# Designing a Nanobody Against the YlxR Domain-Containing Protein from Helicobacter

Target, numbered sequentially along the chain: MPSSLSSRHFCSSKSVRMCVGCRKRFLQPELLRLAVLDSSVVAFGGVGRSFYFCKECLTSEKVILKALARYKSLTDKPKNLQEIQEIAKEWKK

Starting nanobody, also numbered sequentially rather than by an antibody scheme: QVQLVESGGGLVQAGGSLRLSCAASESLSPRSLRGWFRQAPGPEREFVATIRLSRGRTYYRNSVKGRFTISRDNAKNTVYLQMNNMKPEDTAVYYCAAWNVFRSAGGGNDNYWGQGTQVTVSS

Here is the predicted structure of the unmutated complex.
Amino acid sequence: MPSSLSSRHFCSSKSVRMCVGCRKRFLQPELLRLAVLDSSVVAFGGVGRSFYFCKECLTSEKVILKALARYKSLTDKPKNLQEIQEIAKEWKK
Amino acid sequence: QVQLVESGGGLVQAGGSLRLSCAASESLSPRSLRGWFRQAPGPEREFVATIRLSRGRTYYRNSVKGRFTISRDNAKNTVYLQMNNMKPEDTAVYYCAAWNVFRSAGGGNDNYWGQGTQVTVSS
């Protein structure tokens, strides 16, 4: 019997996502998952477009703000930075 | 396992008001978010409002700002959505939701959803 079934199984069981801050790839549990809801950033709750930050990028306000510049729907970048920092503190403990 | 139970849905005339409630079966972490989402006939649930339990910080979809108010009663593990000046486009199944801010380096969080309550705004 060919071993092709194992290839399909591996592809479906792993999640690798890109940190929007540094553009490096990580396993999804290594990343903070956030969402844009309308004009605000929140922790991902199952709806909305999601994006990810690694823990290192979350330590730099400059990196966070640069990444947020790509999200034109966010109308108050300083407020969204503050919200990301609050979420990150609870994520990191 | 947390269970969320919505109540207060129904039929209302345009311009009218309706108040939704969402009771949680147990108290949630102060770092939790509670919120309301809605789904009209069509593809996706859309965000309506959220509130962070610890500080009461609120977030609203732009189209409902000034008309809808989310609030909480932490002693009752309940959040409310007061919907005023309702419009036919507010017609949807409204779902309450709860999720904790991430508690670990793994990035996951617990998400809970109610079964939904129908809100219909007649013109």
């Amino acid at each position: 019997m060919p071993s092709s079934l194992s290839s399909r199984h591996f592809c479906s069981s792993k999640s690798v996502r890109m940190c929007v801050g540094c553009r490096k790839r990580f396993l999804q549990p290594e990343l903070l998952r956030l969402a844009v809801l309308d004009s605000s950033v929140v922790a991902f709750g199952g709806v909305g477009r999601s994006f990810y930050f690694c823990k290192e990028c979350l330590t730099s306000e400059k990196v966070i703000l640069k990444a947020l510049a790509r999200y034109k729907s966010l109308t108050d970048k300083p407020k969204n930075l503050q919200e990301i920092q609050e979420i990150a503190k609870e994520w990191k403990k | 396992q947390v269970q969320l139970v919505e109540s207060g849905g129904g039929l209302v005339q345009a311009g009218g008001s309706l108040r939704l409630s969402c009771a949680a079966s147990e108290s949630l972490s102060p770092r939790s978010l509670r919120g309301w989402f809605r789904q009209a006939p069509g593809p996706e649930r859309e965000f309506v409002a959220t509130i962070r339990l610890s500080r009461g910080r609120t977030y609203y979809r732009n189209s409902v700002k000034g008309r809808f108010t989310i609030s909480r009663d932490n002693a009752k593990n309940t959040v409310y959505l007061q919907m005023n000046n309702m419009k036919p486009e507010d017609t949807a199944v409204y779902y309450c939701a709860a999720w904790n801010v991430f508690r670990s380096a793994g990035g996951g969080n617990d998400n809970y959803w109610g079964q939904g309550t129908q809100v219909t705004v007649s013109s």

Every structure and every outcome described here is computed; none has been measured in a laboratory.

## Trial 1: Y59R/R103M

The starting design is the first baseline. Y59 lies in CDR2 and R103 in CDR3 of the binder. The model does not settle on one arrangement of this complex, so the target partners of both residues are unknown. The edits replace an aromatic side chain with a positively charged one at 59, and a positive charge with a flexible nonpolar chain at 103.

The pair is predicted to bind more weakly than the baseline, which stays unchanged. The variant's placement is also unsettled, so the contacts offer no explanation, and neither edit can be singled out.

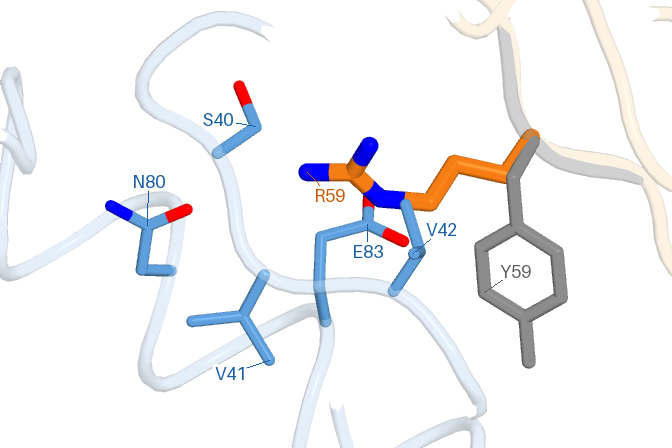
Close-up of Y59R, with the old side chain in gray, the new one in orange and target residues S40, V41, V42, N80 and E83 in blue; the old binder is laid onto the new pose. Each close-up shows one of several predicted models, with close polar atoms joined by dashes; some don't hold up in repeat predictions, and the text doesn't count them.

## Trial 2: S104R/G107M

Both edits fall in CDR3, and each adds bulk: S104 gives way to a long, positively charged side chain, and G107, which has no side chain beyond a hydrogen, to a nonpolar one. What the two residues touch in the baseline is unresolved.

The change is predicted to be neutral, and the starting design remains the baseline. With no reliable contacts before or after, the result could reflect two small effects or two that cancel.

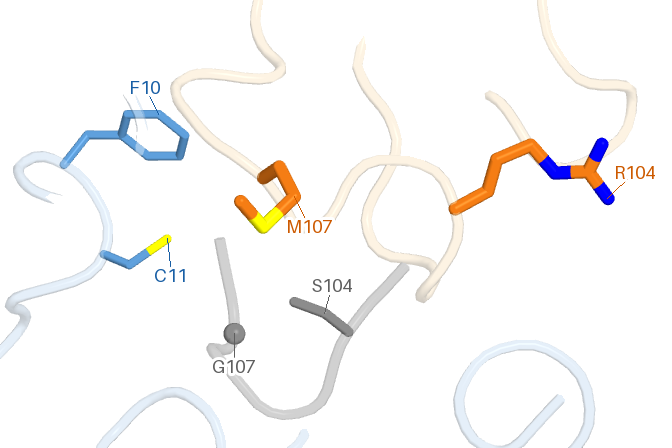
Close-up of S104R and G107M near target residues F10 and C11, with the old binder laid onto the new pose.

## Trial 3: R52Y/A105W/N111Y

Three aromatic side chains enter together, one in CDR2 (R52Y) and two in CDR3 (A105W and N111Y). The partners of the original residues are still undefined.

The modelled interface deteriorates, and the starting design is kept. Aromatic rings are common in antibody binding sites, but adding them does not guarantee a better fit. The model gives no dependable contacts to show which of the three is at fault.

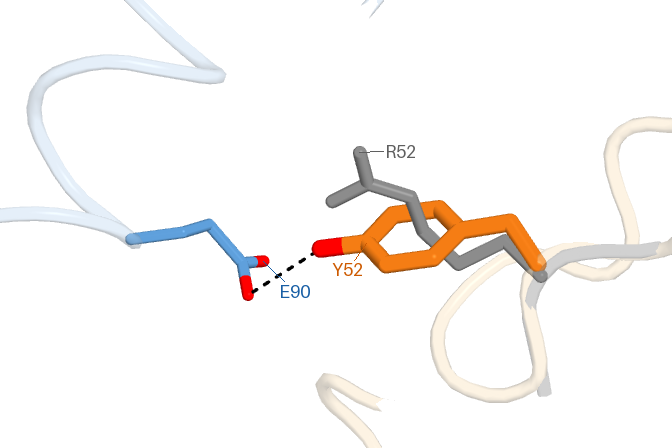
Close-up of R52Y near target residue E90, with the old binder laid onto the new pose.

## Trial 4: Y59N/A105F/G106A

Position 59 is edited again, this time to a small polar residue, alongside two CDR3 edits: a ring at 105 and a single methyl group at 106. The baseline contacts of all three positions remain unknown.

Predicted binding is about the same, so the baseline does not move. In the variant's model, N59 rests against the target's S40 and V42, F105 only grazes Q28 and R33, and A106 has no lasting contact. Perhaps N59 makes enough contact to avoid a loss, but three simultaneous edits could also hide opposing effects.

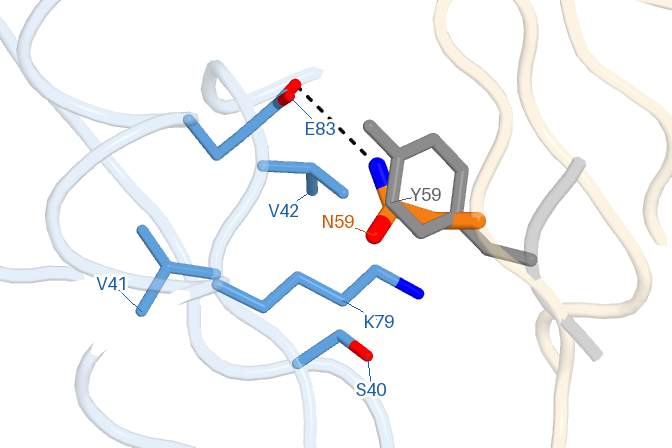
Close-up of Y59N near target residues S40, V41, V42, K79 and E83.

## Trial 5: R103P

This single edit in CDR3 exchanges a long, charged side chain for a compact, rigid residue. R103's partners in the starting design cannot be read from the model.

The edit is predicted to be neutral, and the starting design is still the baseline. P103 has no clear placement either, so the contacts do not say why so large a chemical change matters so little.

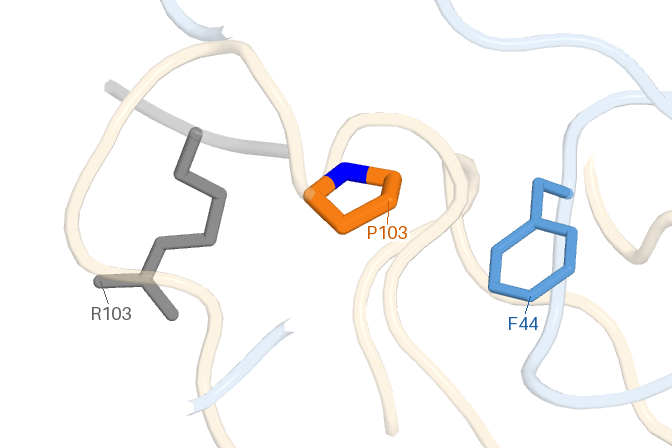
Close-up of R103P near target residue F44, with the old binder laid onto the new pose.

## Trial 6: L33F

L33 sits in CDR1. The edit keeps the side chain nonpolar but makes it larger and aromatic. The contacts of L33 itself are unresolved.

The modelled interface improves, and the design carrying F33 becomes the new baseline. F33 now lies against the target's A43. A likely reason is that the broader nonpolar surface of phenylalanine suits this nonpolar neighbor. Because nothing else changed, the predicted gain belongs to this edit.

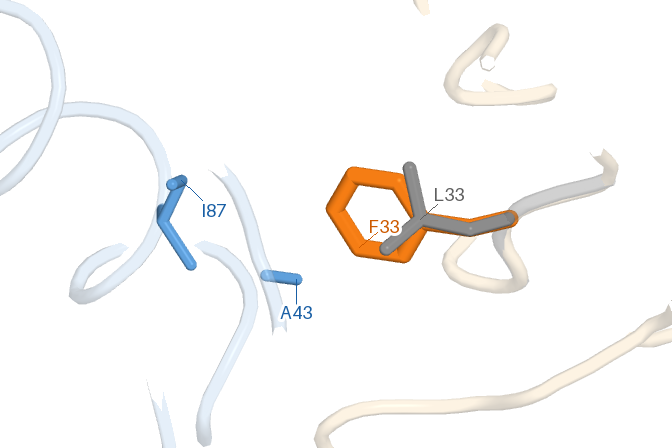
Close-up of L33F near target residues A43 and I87, with the old binder laid onto the new pose.

## Trial 7: R103W/N109H

In the F33 baseline, R103 has visible surroundings. It contacts W91, K92 and K93 of the target, its backbone hydrogen-bonds with the backbone of K92, and its positive charge lies close to that of K55. N109, also in CDR3, has no lasting contact. The edits place aromatic rings at both positions.

The pair is predicted to be neutral, and the F33 design stays the baseline. The binder shifts on the target: W103 now contacts Q28 and P29 and hydrogen-bonds to the backbone of Q28, while H109 lightly meets R33 and F44. One set of contacts seems to have been traded for another of similar value.

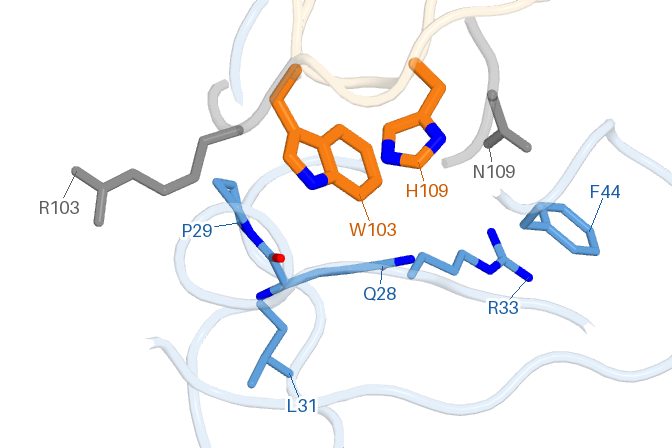
Close-up of R103W and N109H near target residues Q28, P29, L31, R33 and F44, with the old binder laid onto the new pose.

## Trial 8: G108I/D110V

Neither G108 nor D110, both in CDR3, holds a lasting contact with the target in the baseline. The edits give the loop two branched nonpolar side chains, at the cost of a glycine and a negative charge.

The modelled interaction gets much weaker, and the baseline is retained. The model no longer finds a dependable placement. Since the original residues touch little, the damage may come through the loop itself, where bulk replaces glycine, but the two edits cannot be separated.

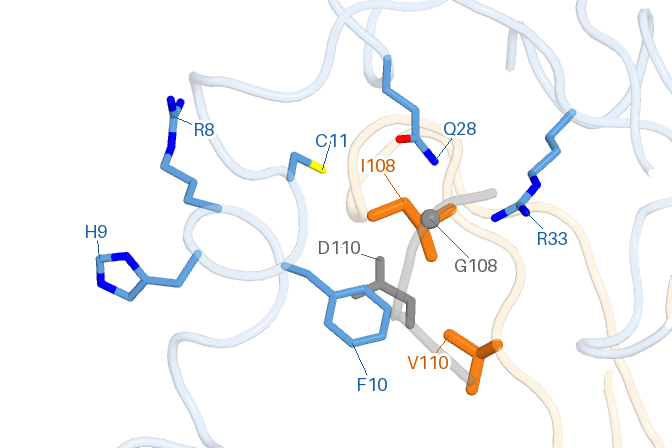
Close-up of G108I and D110V near target residues R8, H9, F10, C11, Q28 and R33.

## Trial 9: R103F

R103 is edited alone, again to an aromatic residue. The baseline contacts at stake are those with W91, K92 and K93, including the backbone hydrogen bond with K92, along with the unfavorable nearness to K55.

Predicted binding hardly changes, and the F33 design is kept. The binder shifts, and F103 finds no lasting partner. Relief from the like charge of K55 may offset the lost contacts.

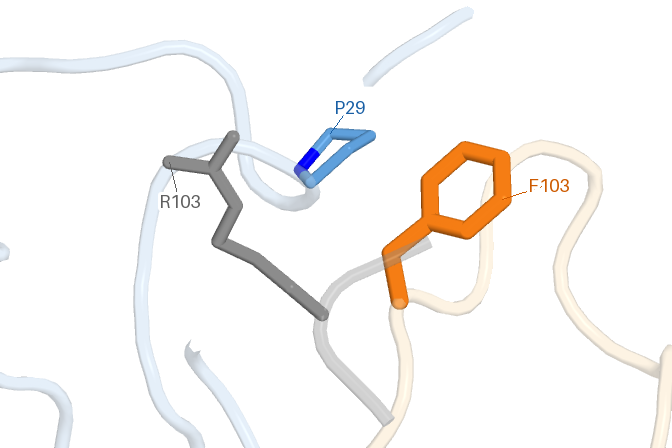
Close-up of R103F near target residue P29, with the old binder laid onto the new pose.

## Trial 10: R103G/N109D

Here R103, with the same contacts as before, loses its side chain entirely, while N109, which touches nothing steadily, becomes negatively charged.

This pair is predicted to be beneficial, and the design with F33, G103 and D109 becomes the baseline. Neither new residue keeps a lasting contact, but the pose shifts and the neighboring F102 comes to rest against W91 of the target, a pairing of aromatic rings that may account for some of the gain. Removing the charge at 103 is not a sufficient explanation, since F103 removed it too without benefit. The shares of G103 and D109 remain unknown.

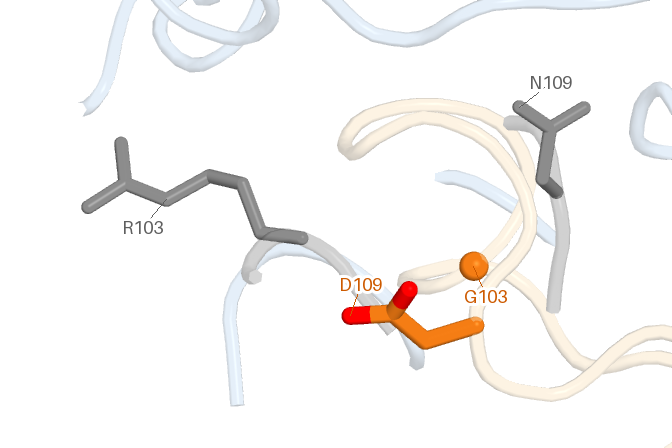
Close-up of R103G and N109D, with the old binder laid onto the new pose and no target residue close enough to be drawn.

## Trial 11: R57S/N111H

R57, in CDR2, forms salt bridges with the target's E83 and E86 and lies along E83. N111, in CDR3, only grazes G45 and G46. The edits shorten the first to a small polar residue and give the second a ring.

The modelled interface deteriorates, and the baseline holds. S57 reaches nothing steadily, whereas H111 settles against G45. The lost charge pairing with two glutamates is the likelier cause, though H111 is not cleared.

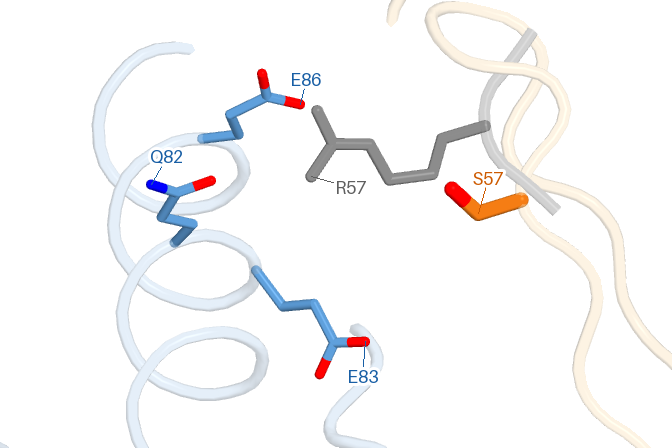
Close-up of R57S near target residues Q82, E83 and E86.

## Trial 12: Y59K/S104N

In the current baseline Y59 has defined partners: it lies against V42 and E83 and hydrogen-bonds to E83. S104 contacts F44, and its side chain hydrogen-bonds to the backbone of R33. The edits bring a positive charge to 59 and a larger polar group to 104.

The pair is predicted to be strongly deleterious, so the baseline stands. Neither new residue has a dependable placement. A lysine could in principle attract E83, but it lacks the tyrosine's ring, which may matter beside V42. The S104 edit may share the blame.

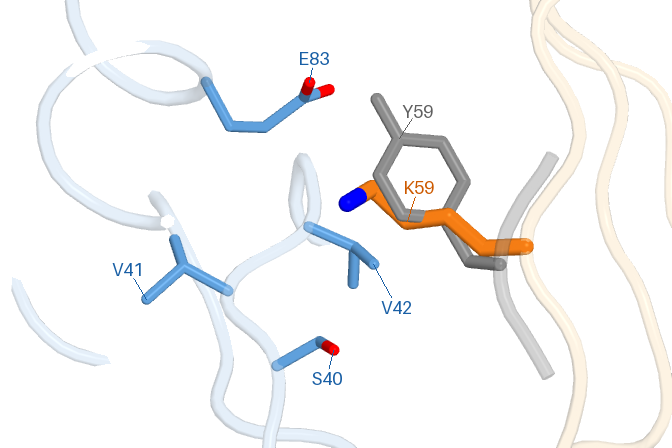
Close-up of Y59K near target residues S40, V41, V42 and E83.

## Trial 13: Y59P

Now Y59 is edited alone, with the same contacts to V42 and E83 at stake.

The variant is predicted to bind far more weakly, and the baseline is unchanged. The placement is lost once more. Proline offers neither an aromatic ring nor a side-chain hydrogen bond, which probably explains the fall. This time no other edit clouds the result.

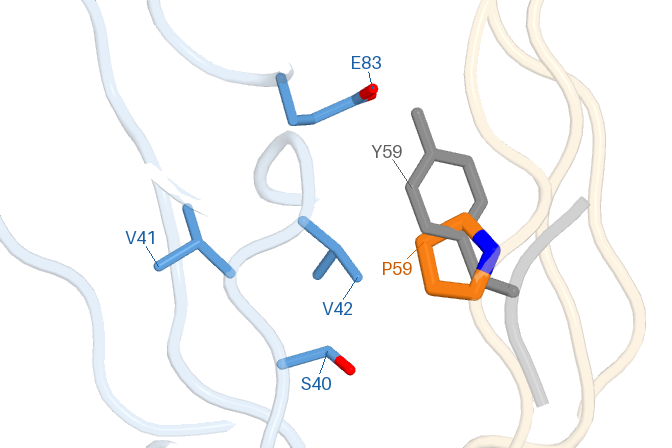
Close-up of Y59P near target residues S40, V41, V42 and E83.

## Trial 14: S54E/S104T/A105L

S54, in CDR2, lightly meets E90. S104 keeps its contact with F44 and its hydrogen bond to the backbone of R33, and A105 brushes Q28, P29, L31 and R33. The edits add a negative charge at 54, a methyl group at 104 and a larger nonpolar chain at 105.

The modelled interaction becomes much weaker, and the baseline is kept. No dependable placement survives. Setting E54 near the target's E90 would bring like charges together, a plausible cause, but the three edits cannot be told apart.

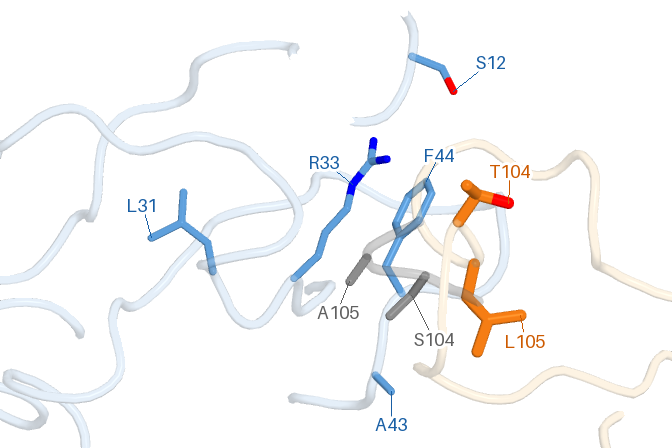
Close-up of S104T and A105L near target residues S12, L31, R33, A43 and F44, with the variant laid onto the earlier design's pose.

## Trial 15: R52F/A105R

R52, in CDR2, makes only loose contact with E83, E86, I87 and E90. A105 has the same light contacts as in the previous trial. One edit trades charge for an aromatic ring; the other introduces a charge.

A large predicted improvement follows, and the design now also carrying F52 and R105 becomes the baseline. F52 lies firmly against E86, I87 and E90, and R105 against P29. S54 and Y59 also gain contact, with E90 and S40 respectively, although K65 of the binder ends up near the like-charged K79. The ring of F52 probably suits nonpolar I87, but R105 may contribute as well.

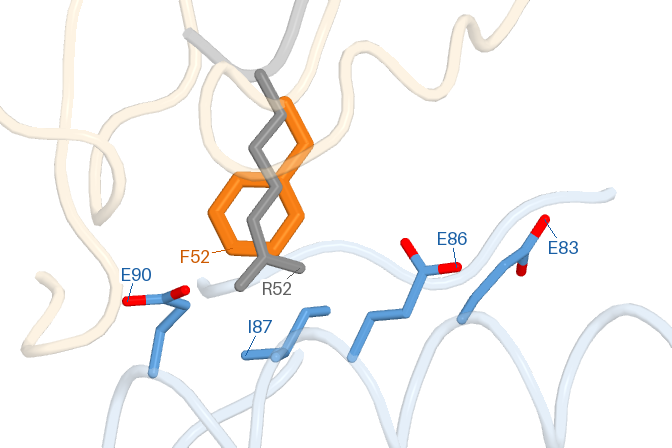
Close-up of R52F near target residues E83, E86, I87 and E90.

## Trial 16: R31S/R55T/G106S

R31, in CDR1, contacts E90 and K93. R55 in CDR2 and G106 in CDR3 have no lasting partners. All three positions receive small polar side chains, and two positive charges disappear.

The trio is predicted to bind more tightly, and it is carried forward. S31 just reaches E90, T55 settles against E86, and S106 remains without a partner. R57 gains a hydrogen bond to Q82 and S104 one to the backbone of L31, while N62 loses its bond to S39. Removing R31's charge from beside K93 may help, but the individual contributions are not isolated.

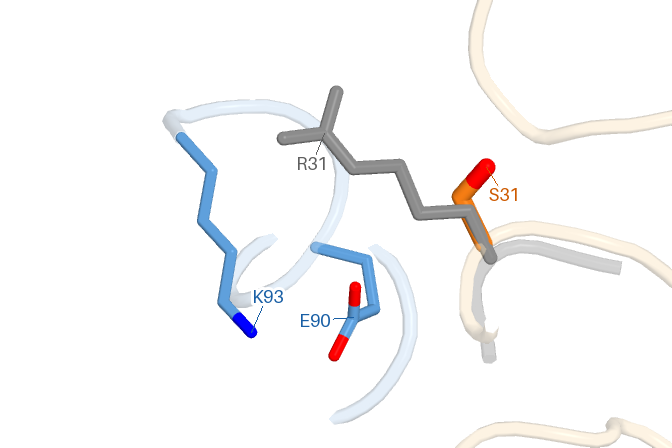
Close-up of R31S near target residues E90 and K93.

## The Final Design

The last baseline is the overall best, with a large predicted improvement over the start and a well-defined modelled interface.

Final nanobody: QVQLVESGGGLVQAGGSLRLSCAASESLSPSSFRGWFRQAPGPEREFVATIFLSTGRTYYRNSVKGRFTISRDNAKNTVYLQMNNMKPEDTAVYYCAAWNVFGSRSGGDDNYWGQGTQVTVSS

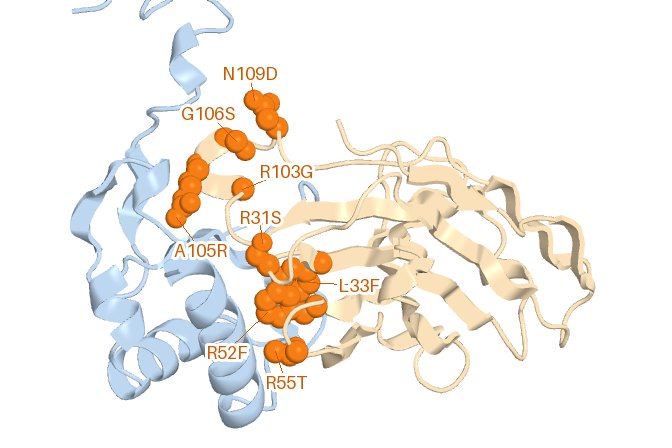
The whole final complex, with the target in pale blue, the binder in pale orange and the side chains that differ from the start as orange spheres.

## What This Target Wants from a Binder

The predictions favor a nonpolar, partly aromatic center ringed by matched polar contacts. F33 meets V42, A43 and I87, and is the best-supported gain because it was tested alone. V101 and F102 cover the neighboring surface around E90 and W91, while W99 contacts A43 and G45. From the framework, F37 and W113 reach V47, and F47 reaches L37. Apart from 33, these positions were never varied, so their importance is inferred from contacts.

In CDR2, the predictions favor an aromatic residue at 52 facing I87, though F52 gained alongside R105 and Y52 failed in other company. Position 57 favors a positive charge facing E83 and E86. Y59 is best kept once the pose is defined: proline is clearly unfavorable there, lysine failed alongside another edit, and asparagine was tolerated only in the unsettled starting design. A small polar residue suits 54, beside E90, where added negative charge is a risk.

In CDR3, S104 is worth keeping for its hydrogen bond to the target's backbone, and R105 for its contact with P29, though neither was tested alone. Position 103 does not need its arginine; glycine did well, but only together with D109. Bulky nonpolar residues at 108 and 110 are best avoided as a pair. Near the target's lysines, extra positive charge deserves caution.